# Side-chain swaps in a nanobody against a bacterial OB-fold protein

The target was a bacterial OB-fold nucleic acid binding domain-containing protein.

Target sequence: MALAACVILWTIPAIAHHSFAAEFDANKPVTMKGFVTKVEWTNPHVWFYINVKNQDGTTSNWGFEMGPPHGLQARGWKRETMKLGDEVIVAGTLAKNGSNRGNARTVTMASTGQKLGAGSSEAETP

Starting nanobody, numbered sequentially rather than by an antibody scheme: AVQLQASGGGFVQPGGSLRLSCAASGFTFSIFAMGWFRQAPGKEREFVSAIDSDGDYTYYADSVKGRFTISRDNSKNTVYLQMNSLRAEDTATYYCAASNIVTKERKRYDYWGQGTQVTVSS

Predicted structure:
């Protein structure tokens, strides 16, 4: 049981690093404004979700990957920095598969204008 | 009805400048990103530039970086494209478009103008 779990854990990091280039397209930058609906403050990557208003009055839900908690904290993030209902401006890159997903590079808090770096080292590489 | 009216095209010599305008109506302009695309005869419509709803984030195709500047005036419901150092390969019909997100992806733009012709020739 413990040996099988250790073997599985050894392979996960390589697959995760390989899949960034497969999941997100650095040549497809995106910026959008929306209201935070969920924050998943976990390793290896924080995820957050926002509702973006459509012209017809409906909303679209978008999910964004950020860096790991410790890297974000080094950039001034705390678990409480982004709260449910906050209006944010997210700049990042789109998922390759056309889904409403992206990798966030920066997040700006609309209420204060505070801009925080959100990207992993892989999202920041050309 | 949503309308995007592009203007400011014309005939210009290489190295010259033009300023395109796109006046918008029929939607809440201040919450939409705006983009410029262009299409030369026999080619697919390609991304030129985009600007977010507040004007804080701008995007450019590599072929126009340093020569073209996108801007917007939300009080006039208008987006602009200042085109400097024009080249023959910039000859195309230029279209403005609106989206709820800032993106290079043509498919994400819901509303399109009729276009304005830019011709760069000696």
């Amino acid at each position: 049981m413990a040996l099988a779990a250790c073997v599985i854990l050894w392979t996960i990091p390589a697959i995760a690093h390989h899949s960034f280039a497969a999941e997100f397209d650095a040549n497809k930058p995106v910026t959008m404004k929306g209201f935070v609906t969920k924050v998943e403050w976990t390793n290896p990557h924080v995820w957050f979700y926002i509702n973006v208003k459509n012209q017809d009055g409906t909303t679209s839900n978008w999910g964004f990957e950020m860096g790991p908690p410790h890297g974000l904290q080094a950039r001034g993030w705390k678990r409480e920095t982004m709260k449910l209902g906050d209006e944010v401006i997210v700049a990042g890159t789109l998922a390759k598969n056309g889904s409403n997903r992206g990798n966030a590079r920066t997040v700006t808090m609309a209420s204060t204008g505070q801009k925080l770096g959100a990207g992993s080292s892989e999202a920041e590489t050309p | 009805a949503v309308q995007l009216q592009a203007s400011g095209g014309g005939f210009v010599q290489p190295g010259g400048s033009l300023r395109l305008s796109c006046a918008a109506s029929g939607f809440t302009f201040s919450i939409f990103a705006m983009g410029w695309f262009r299409q030369a005869p026999g080619k697919e419509r390609e991304f030129v530039s985009a600007i977010d709803s507040d004007g804080d984030y701008t995007y450019y195709a590599d072929s126009v970086k340093g020569r073209f500047t996108i801007s917007r005036d939300n009080s006039k419901n208008t987006v602009y494209l200042q085109m400097n150092s024009l080249r023959a390969e910039d000859t195309a019909t230029y279209y403005c478009a609106a989206s709820n997100i800032v993106t290079k992806e043509r498919k994400r733009y819901d509303y399109w103008g009729q276009g304005t012709q830019v011709t760069v020739s000696s």

All structures and binding effects here were computed, and only experiments could confirm them.

## N100D

The first swap replaced the amide of the binder's CDR3 residue Asn100 with a carboxylate. The starting design had no reliable placement on the target, so Asn100 had no assignable partners. The mutant scored below the start, which remained the incumbent. It could not be placed either, so no contacts explained the drop.

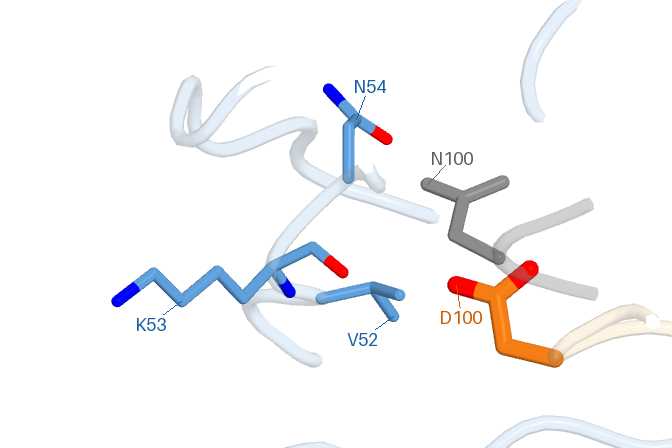
N100D near target Val52, Lys53 and Asn54, with the old side chain in gray, the new one in orange and target residues in blue. Only one of the repeated predictions is pictured each time, with dashes for its possible hydrogen bonds; the text follows the consensus of the predictions, so the two can differ.

## I101F/V102T/Y111T

Three CDR3 residues, none with known partners, changed together: Ile101 became aromatic, Val102 polar and Tyr111 smaller. This mutant scored far above the start and became the incumbent.

A defined interface appeared. Binder Phe101 lay against target Val30, Met32 and Trp62, Thr102 rested on target Thr31 and hydrogen-bonded to it backbone to backbone, and Thr111 hydrogen-bonded to target Gln55. Covering a hydrophobic patch while pairing with a strand plausibly anchored the loop, though no single swap could be credited.

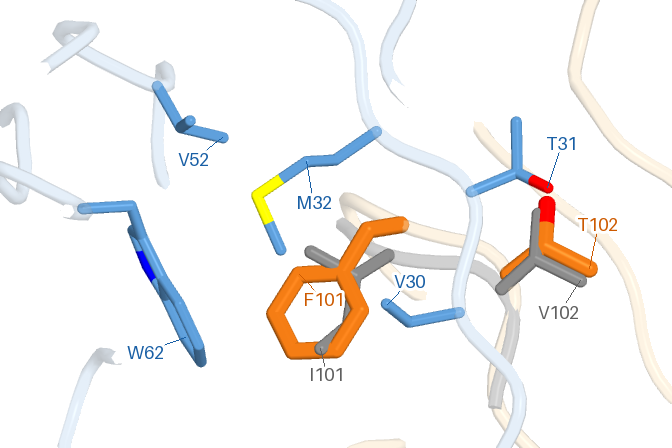
I101F and V102T with target Val30, Thr31, Met32 and Trp62.

## T111Y

Binder Thr111, hydrogen-bonded to target Gln55, was returned to tyrosine. The reversal was predicted to destabilize the complex, so threonine stayed. Tyr111 kept the hydrogen bond and added packing against Gln55, but over in CDR2, binder Tyr59 lost its packing on target Val30. The larger ring may have shifted the binder at the expense of that distant contact.

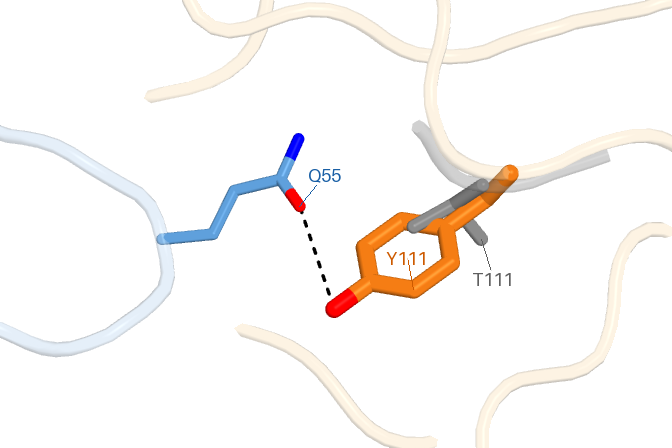
T111Y beside target Gln55.

## D54L/Y57W/T103R

In CDR2, Asp54 formed a salt bridge with target Lys33, and Tyr57 lay against target Thr31, Ile89 and Ala91. In CDR3, Thr103 only grazed target Pro29 and Leu94. Swapping all three was predicted to be severely damaging, and the incumbent stood. The mutant had no credible binding mode. Lost charge pairing or added bulk could have been responsible, but the effects could not be separated.

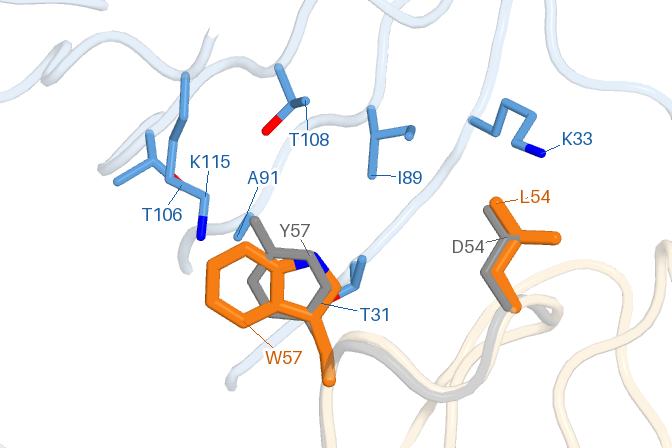
Y57W and D54L laid onto the earlier design's pose, near target Thr31, Lys33, Ile89 and Ala91.

## S99K

Ser99 in CDR3, which just brushed target Gln55, became a long, positively charged lysine. The mutant scored far below the incumbent and was dropped. No dependable complex emerged, suggesting that this position lacked room for the length or charge, however little the serine touched.

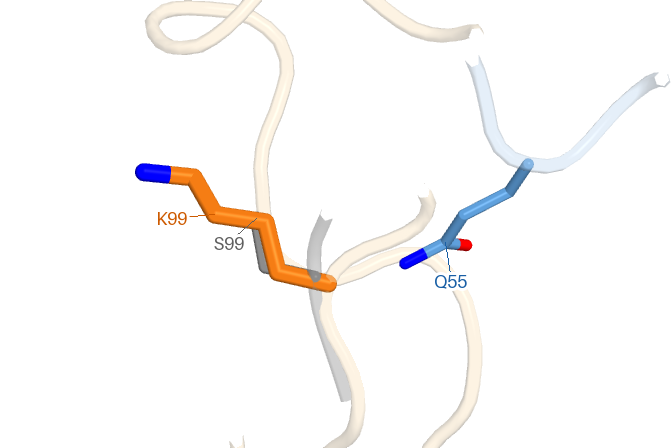
S99K superimposed on the earlier design's pose, beside target Gln55.

## N100Q

Binder Asn100 now hydrogen-bonded to target Asn54, and glutamine offered the same amide one methylene farther out. The swap was predicted to be damaging and was not kept. The mutant's placement was uncertain. Hydrogen bonds depend on distance and angle, so the longer side chain may have overshot its partner.

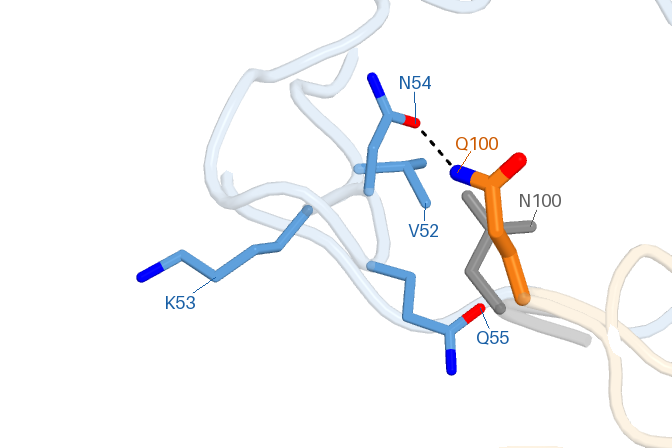
N100Q with target Val52, Lys53, Asn54 and Gln55.

## S53W/T102L/T111Y

Ser53 in CDR2 made only glancing contact with target Lys33. Binder Thr102 paired with the backbone of target Thr31, and Thr111 hydrogen-bonded to target Gln55. With all three enlarged, the mutant scored above the incumbent and replaced it.

Trp53 spread across target Thr31, Met32 and Lys33. Leu102 preserved the backbone bond and packing at Thr31, while Tyr111 leaned on Gln55 without a hydrogen bond. Elsewhere, binder Arg108 gained a hydrogen bond to the target's Asn100, and binder Asp54 lost its salt bridge. The broad indole covering the strand was a plausible source of the gain, but it was not tested alone. T111Y had been unfavorable by itself and may simply have been carried along.

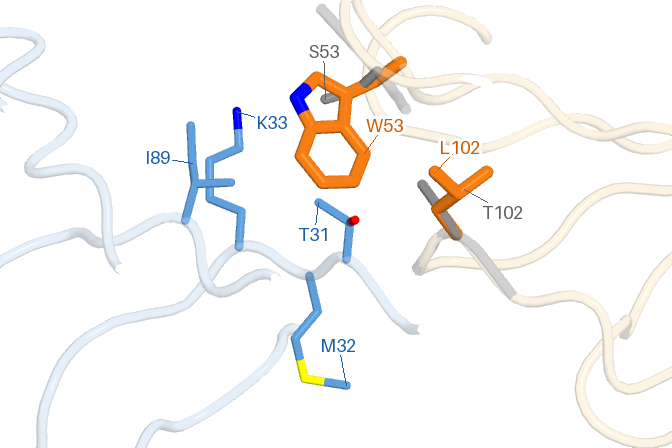
T102L and S53W with target Thr31, Met32, Lys33 and Ile89.

## F32Q/W53Y/R108V

Phe32 in CDR1 rested on target Gln55, and binder Trp53 covered target Thr31 through Lys33. Arg108 in CDR3 lay against target Trp62 and hydrogen-bonded to target Asn100 and the Gly98 backbone. These swaps were predicted to destabilize the complex greatly, and none was retained. The binder could no longer be positioned reliably. Valine lacks arginine's reach and donors, though shrinking or removing the aromatic rings may also have mattered.

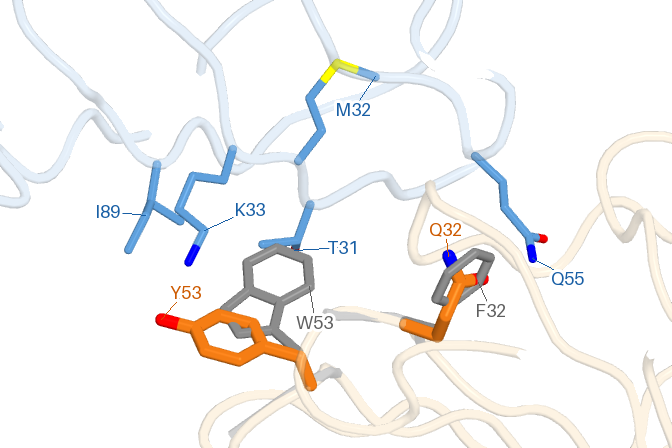
W53Y and F32Q overlaid on the earlier design's pose, with target Thr31, Met32, Lys33 and Gln55.

## F101I

Binder Phe101, seated on target Val30, Met32 and Trp62, went back to its original isoleucine. This was predicted to be advantageous, giving a new incumbent. Ile101 touched the same residues, so the contacts alone did not explain the gain; perhaps the compact, branched chain fitted better. The result also cautioned against crediting phenylalanine for the jump seen with I101F/V102T/Y111T.

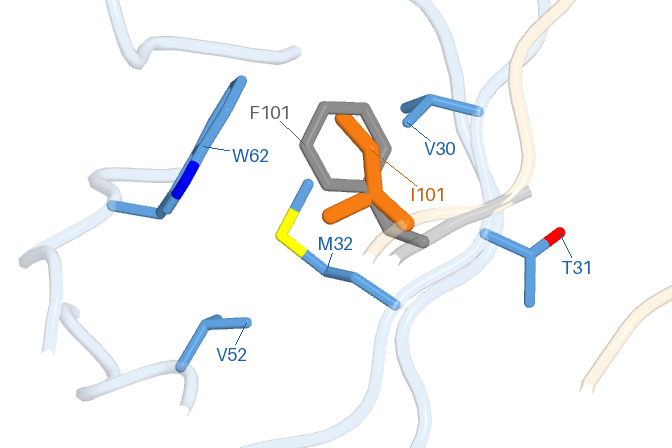
F101I among target Val30, Met32, Val52 and Trp62.

## Y59N/N100H/K104Q

Binder Tyr59 lay against target Pro29 and Val30, hydrogen-bonding to Thr31 and to the backbone of Val30 and Thr31. Binder Asn100 bonded to target Asn54 and the Lys53 backbone, while Lys104 in CDR3 rested on target Pro29. Replacing all three gave a mutant that scored far below the incumbent and was discarded. It had no trustworthy pose, possibly because hydrogen bonds from both CDR2 and CDR3 were disturbed.

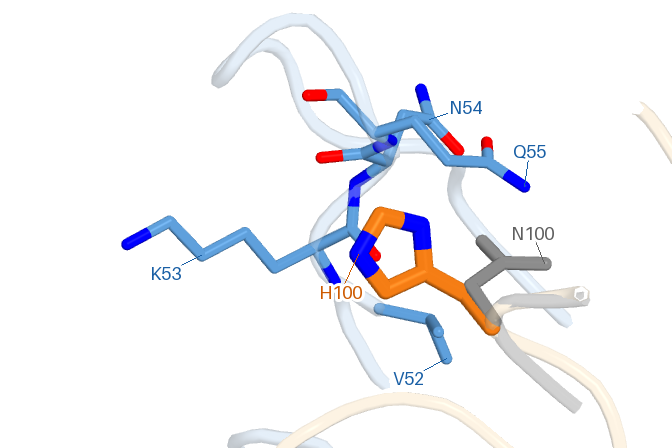
N100H placed on the earlier design's pose, near target Lys53, Asn54 and Gln55.

## Y57S/N100S/R108K

Binder Tyr57 touched target Thr31, and binder Asn100 held target Lys53 and Asn54. Arg108 lay on target Trp62 and hydrogen-bonded to the target loop from Gly98 to Asn100. Heavy damage was predicted for this combination, so the incumbent stayed. No clear binding mode remained. Lysine kept the charge but not arginine's flat array of donors, and the serines had less reach, any of which might have contributed.

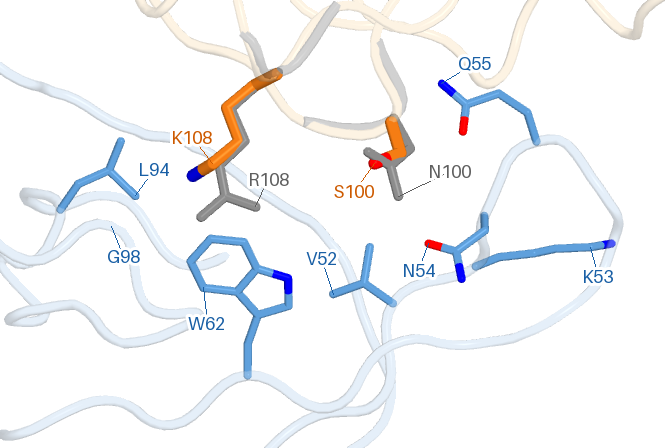
N100S and R108K mapped onto the earlier design's pose, with target Lys53, Asn54, Trp62 and Gly98.

## Y57F

This swap removed only the hydroxyl of binder Tyr57, which sat against target Thr31. It was predicted to be tolerated, scoring about level with the incumbent, and tyrosine was retained. Phe57 made the same contact, so the hydroxyl probably added little.

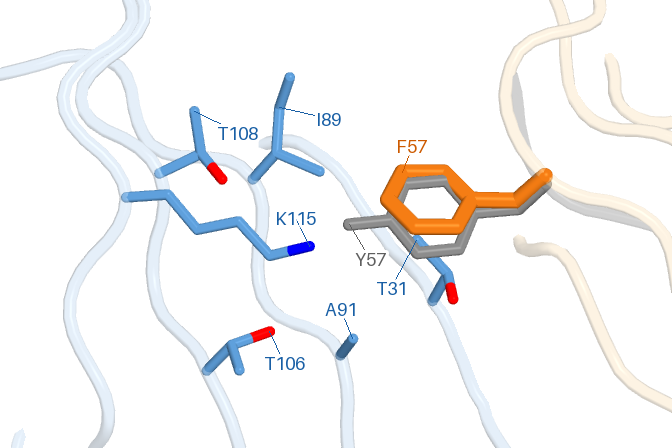
Y57F near target Thr31, Ile89 and Ala91.

## Y59H

Histidine replaced binder Tyr59, which packed and hydrogen-bonded along target Pro29, Val30 and Thr31. The mutant scored far below the incumbent and was set aside. His59 kept only the Pro29 contact. Its shorter ring probably could not reach the strand's polar groups as the tyrosine hydroxyl could.

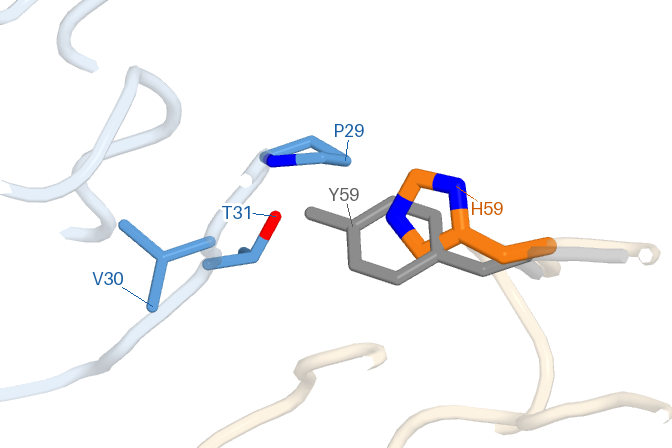
Y59H with target Pro29, Val30 and Thr31.

## Y57L/Y59L/E105D

Leucines replaced binder Tyr57, on target Thr31, and Tyr59, along target Pro29 through Thr31. In CDR3, Glu105, which packed against target Lys28 and formed a salt bridge with it, was shortened. The set was predicted to destabilize the complex strongly and was not adopted.

Leu57 still touched Thr31, and Asp105 kept the salt bridge without the packing. Leu59, like histidine, retained only Pro29. That resemblance made position 59 the likeliest cause, without clearing the other swaps.

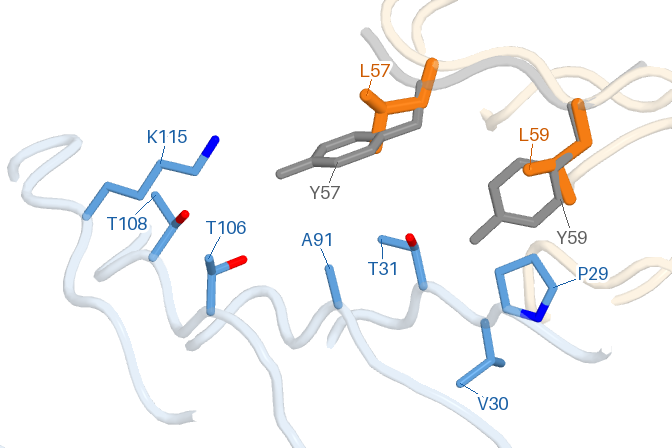
Y59L and Y57L with target Pro29, Val30, Thr31 and Ala91.

## Y59N

Here binder Tyr59, with its hold on target Pro29 through Thr31, became asparagine without accompanying swaps. The prediction was severe damage, leaving the incumbent unchanged. The mutant could not be placed with confidence. A short amide apparently supplied neither the ring's surface nor its reach, and this swap alone could have accounted for the result of Y59N/N100H/K104Q.

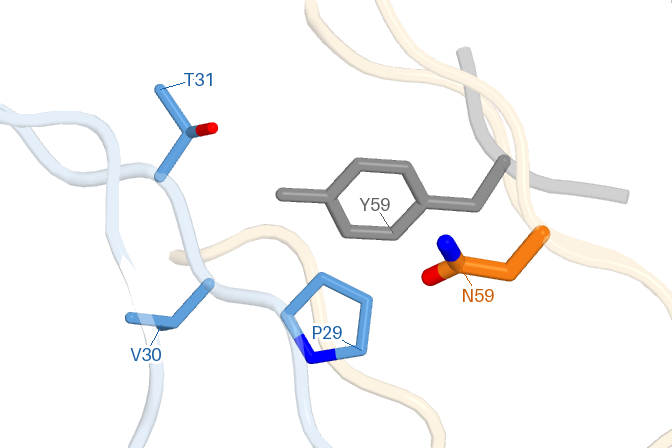
Y59N beside target Pro29, Val30 and Thr31.

## W53L/T103S/R108S

Three binder side chains shrank: Trp53 over target Thr31 through Lys33, Thr103 at the fringe of target Pro29 and Leu94, and Arg108 against target Trp62 and the Gly98 loop. The mutant scored far below the incumbent and was rejected. No reliable pose remained. As in F32Q/W53Y/R108V, Trp53 and Arg108 were lost together, hinting that at least one mattered.

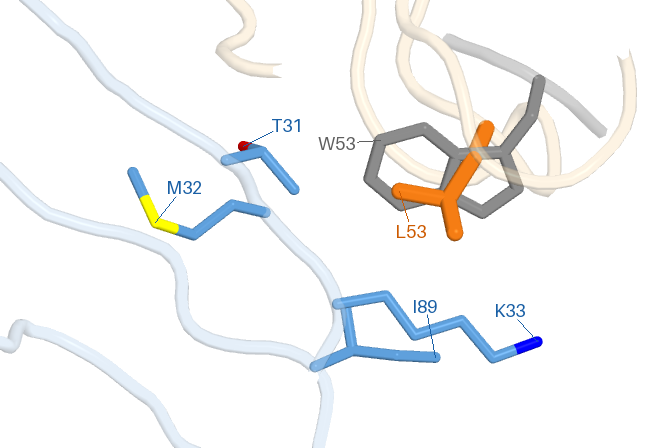
W53L near target Thr31, Met32, Lys33 and Ile89.

## The resulting design

The best design overall was the incumbent produced by F101I. It differed from the start only by S53W/V102L, since positions 101 and 111 had both reverted, yet it scored far above the start and had a confidently predicted interface.

Final sequence: AVQLQASGGGFVQPGGSLRLSCAASGFTFSIFAMGWFRQAPGKEREFVSAIDWDGDYTYYADSVKGRFTISRDNSKNTVYLQMNSLRAEDTATYYCAASNILTKERKRYDYWGQGTQVTVSS

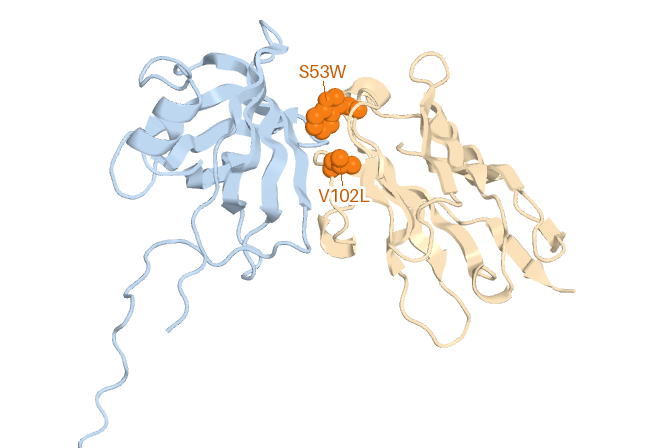
The whole final complex, with the target in pale blue, the binder in pale orange and side chains that differ from the start as orange spheres.

## What this target wants from a binder

The predictions favored covering the target strand from Pro29 to Lys33. The clearest requirement was tyrosine at binder position 59, combining ring packing with hydrogen bonds. Isoleucine was preferred to phenylalanine at 101, on target Val30, Met32 and Trp62. Binder Trp53 and Leu102, supported as a pair, supplied broad hydrophobic cover alongside backbone pairing with target Thr31.

Around that core, the predictions favored asparagine at binder position 100, facing target Lys53 and Asn54, and accepted tyrosine or phenylalanine at 57. Binder Arg108 on target Trp62 and the Gly98 loop, Glu105 on target Lys28, and Phe32 on target Gln55 looked worth keeping, although they were changed only in combinations.

The swaps to avoid were shorter side chains at 59, lysine at 99, and even close relatives of asparagine at 100. Trimming Trp53 and Arg108 together also looked risky, as both mutants that did so scored far below the incumbent.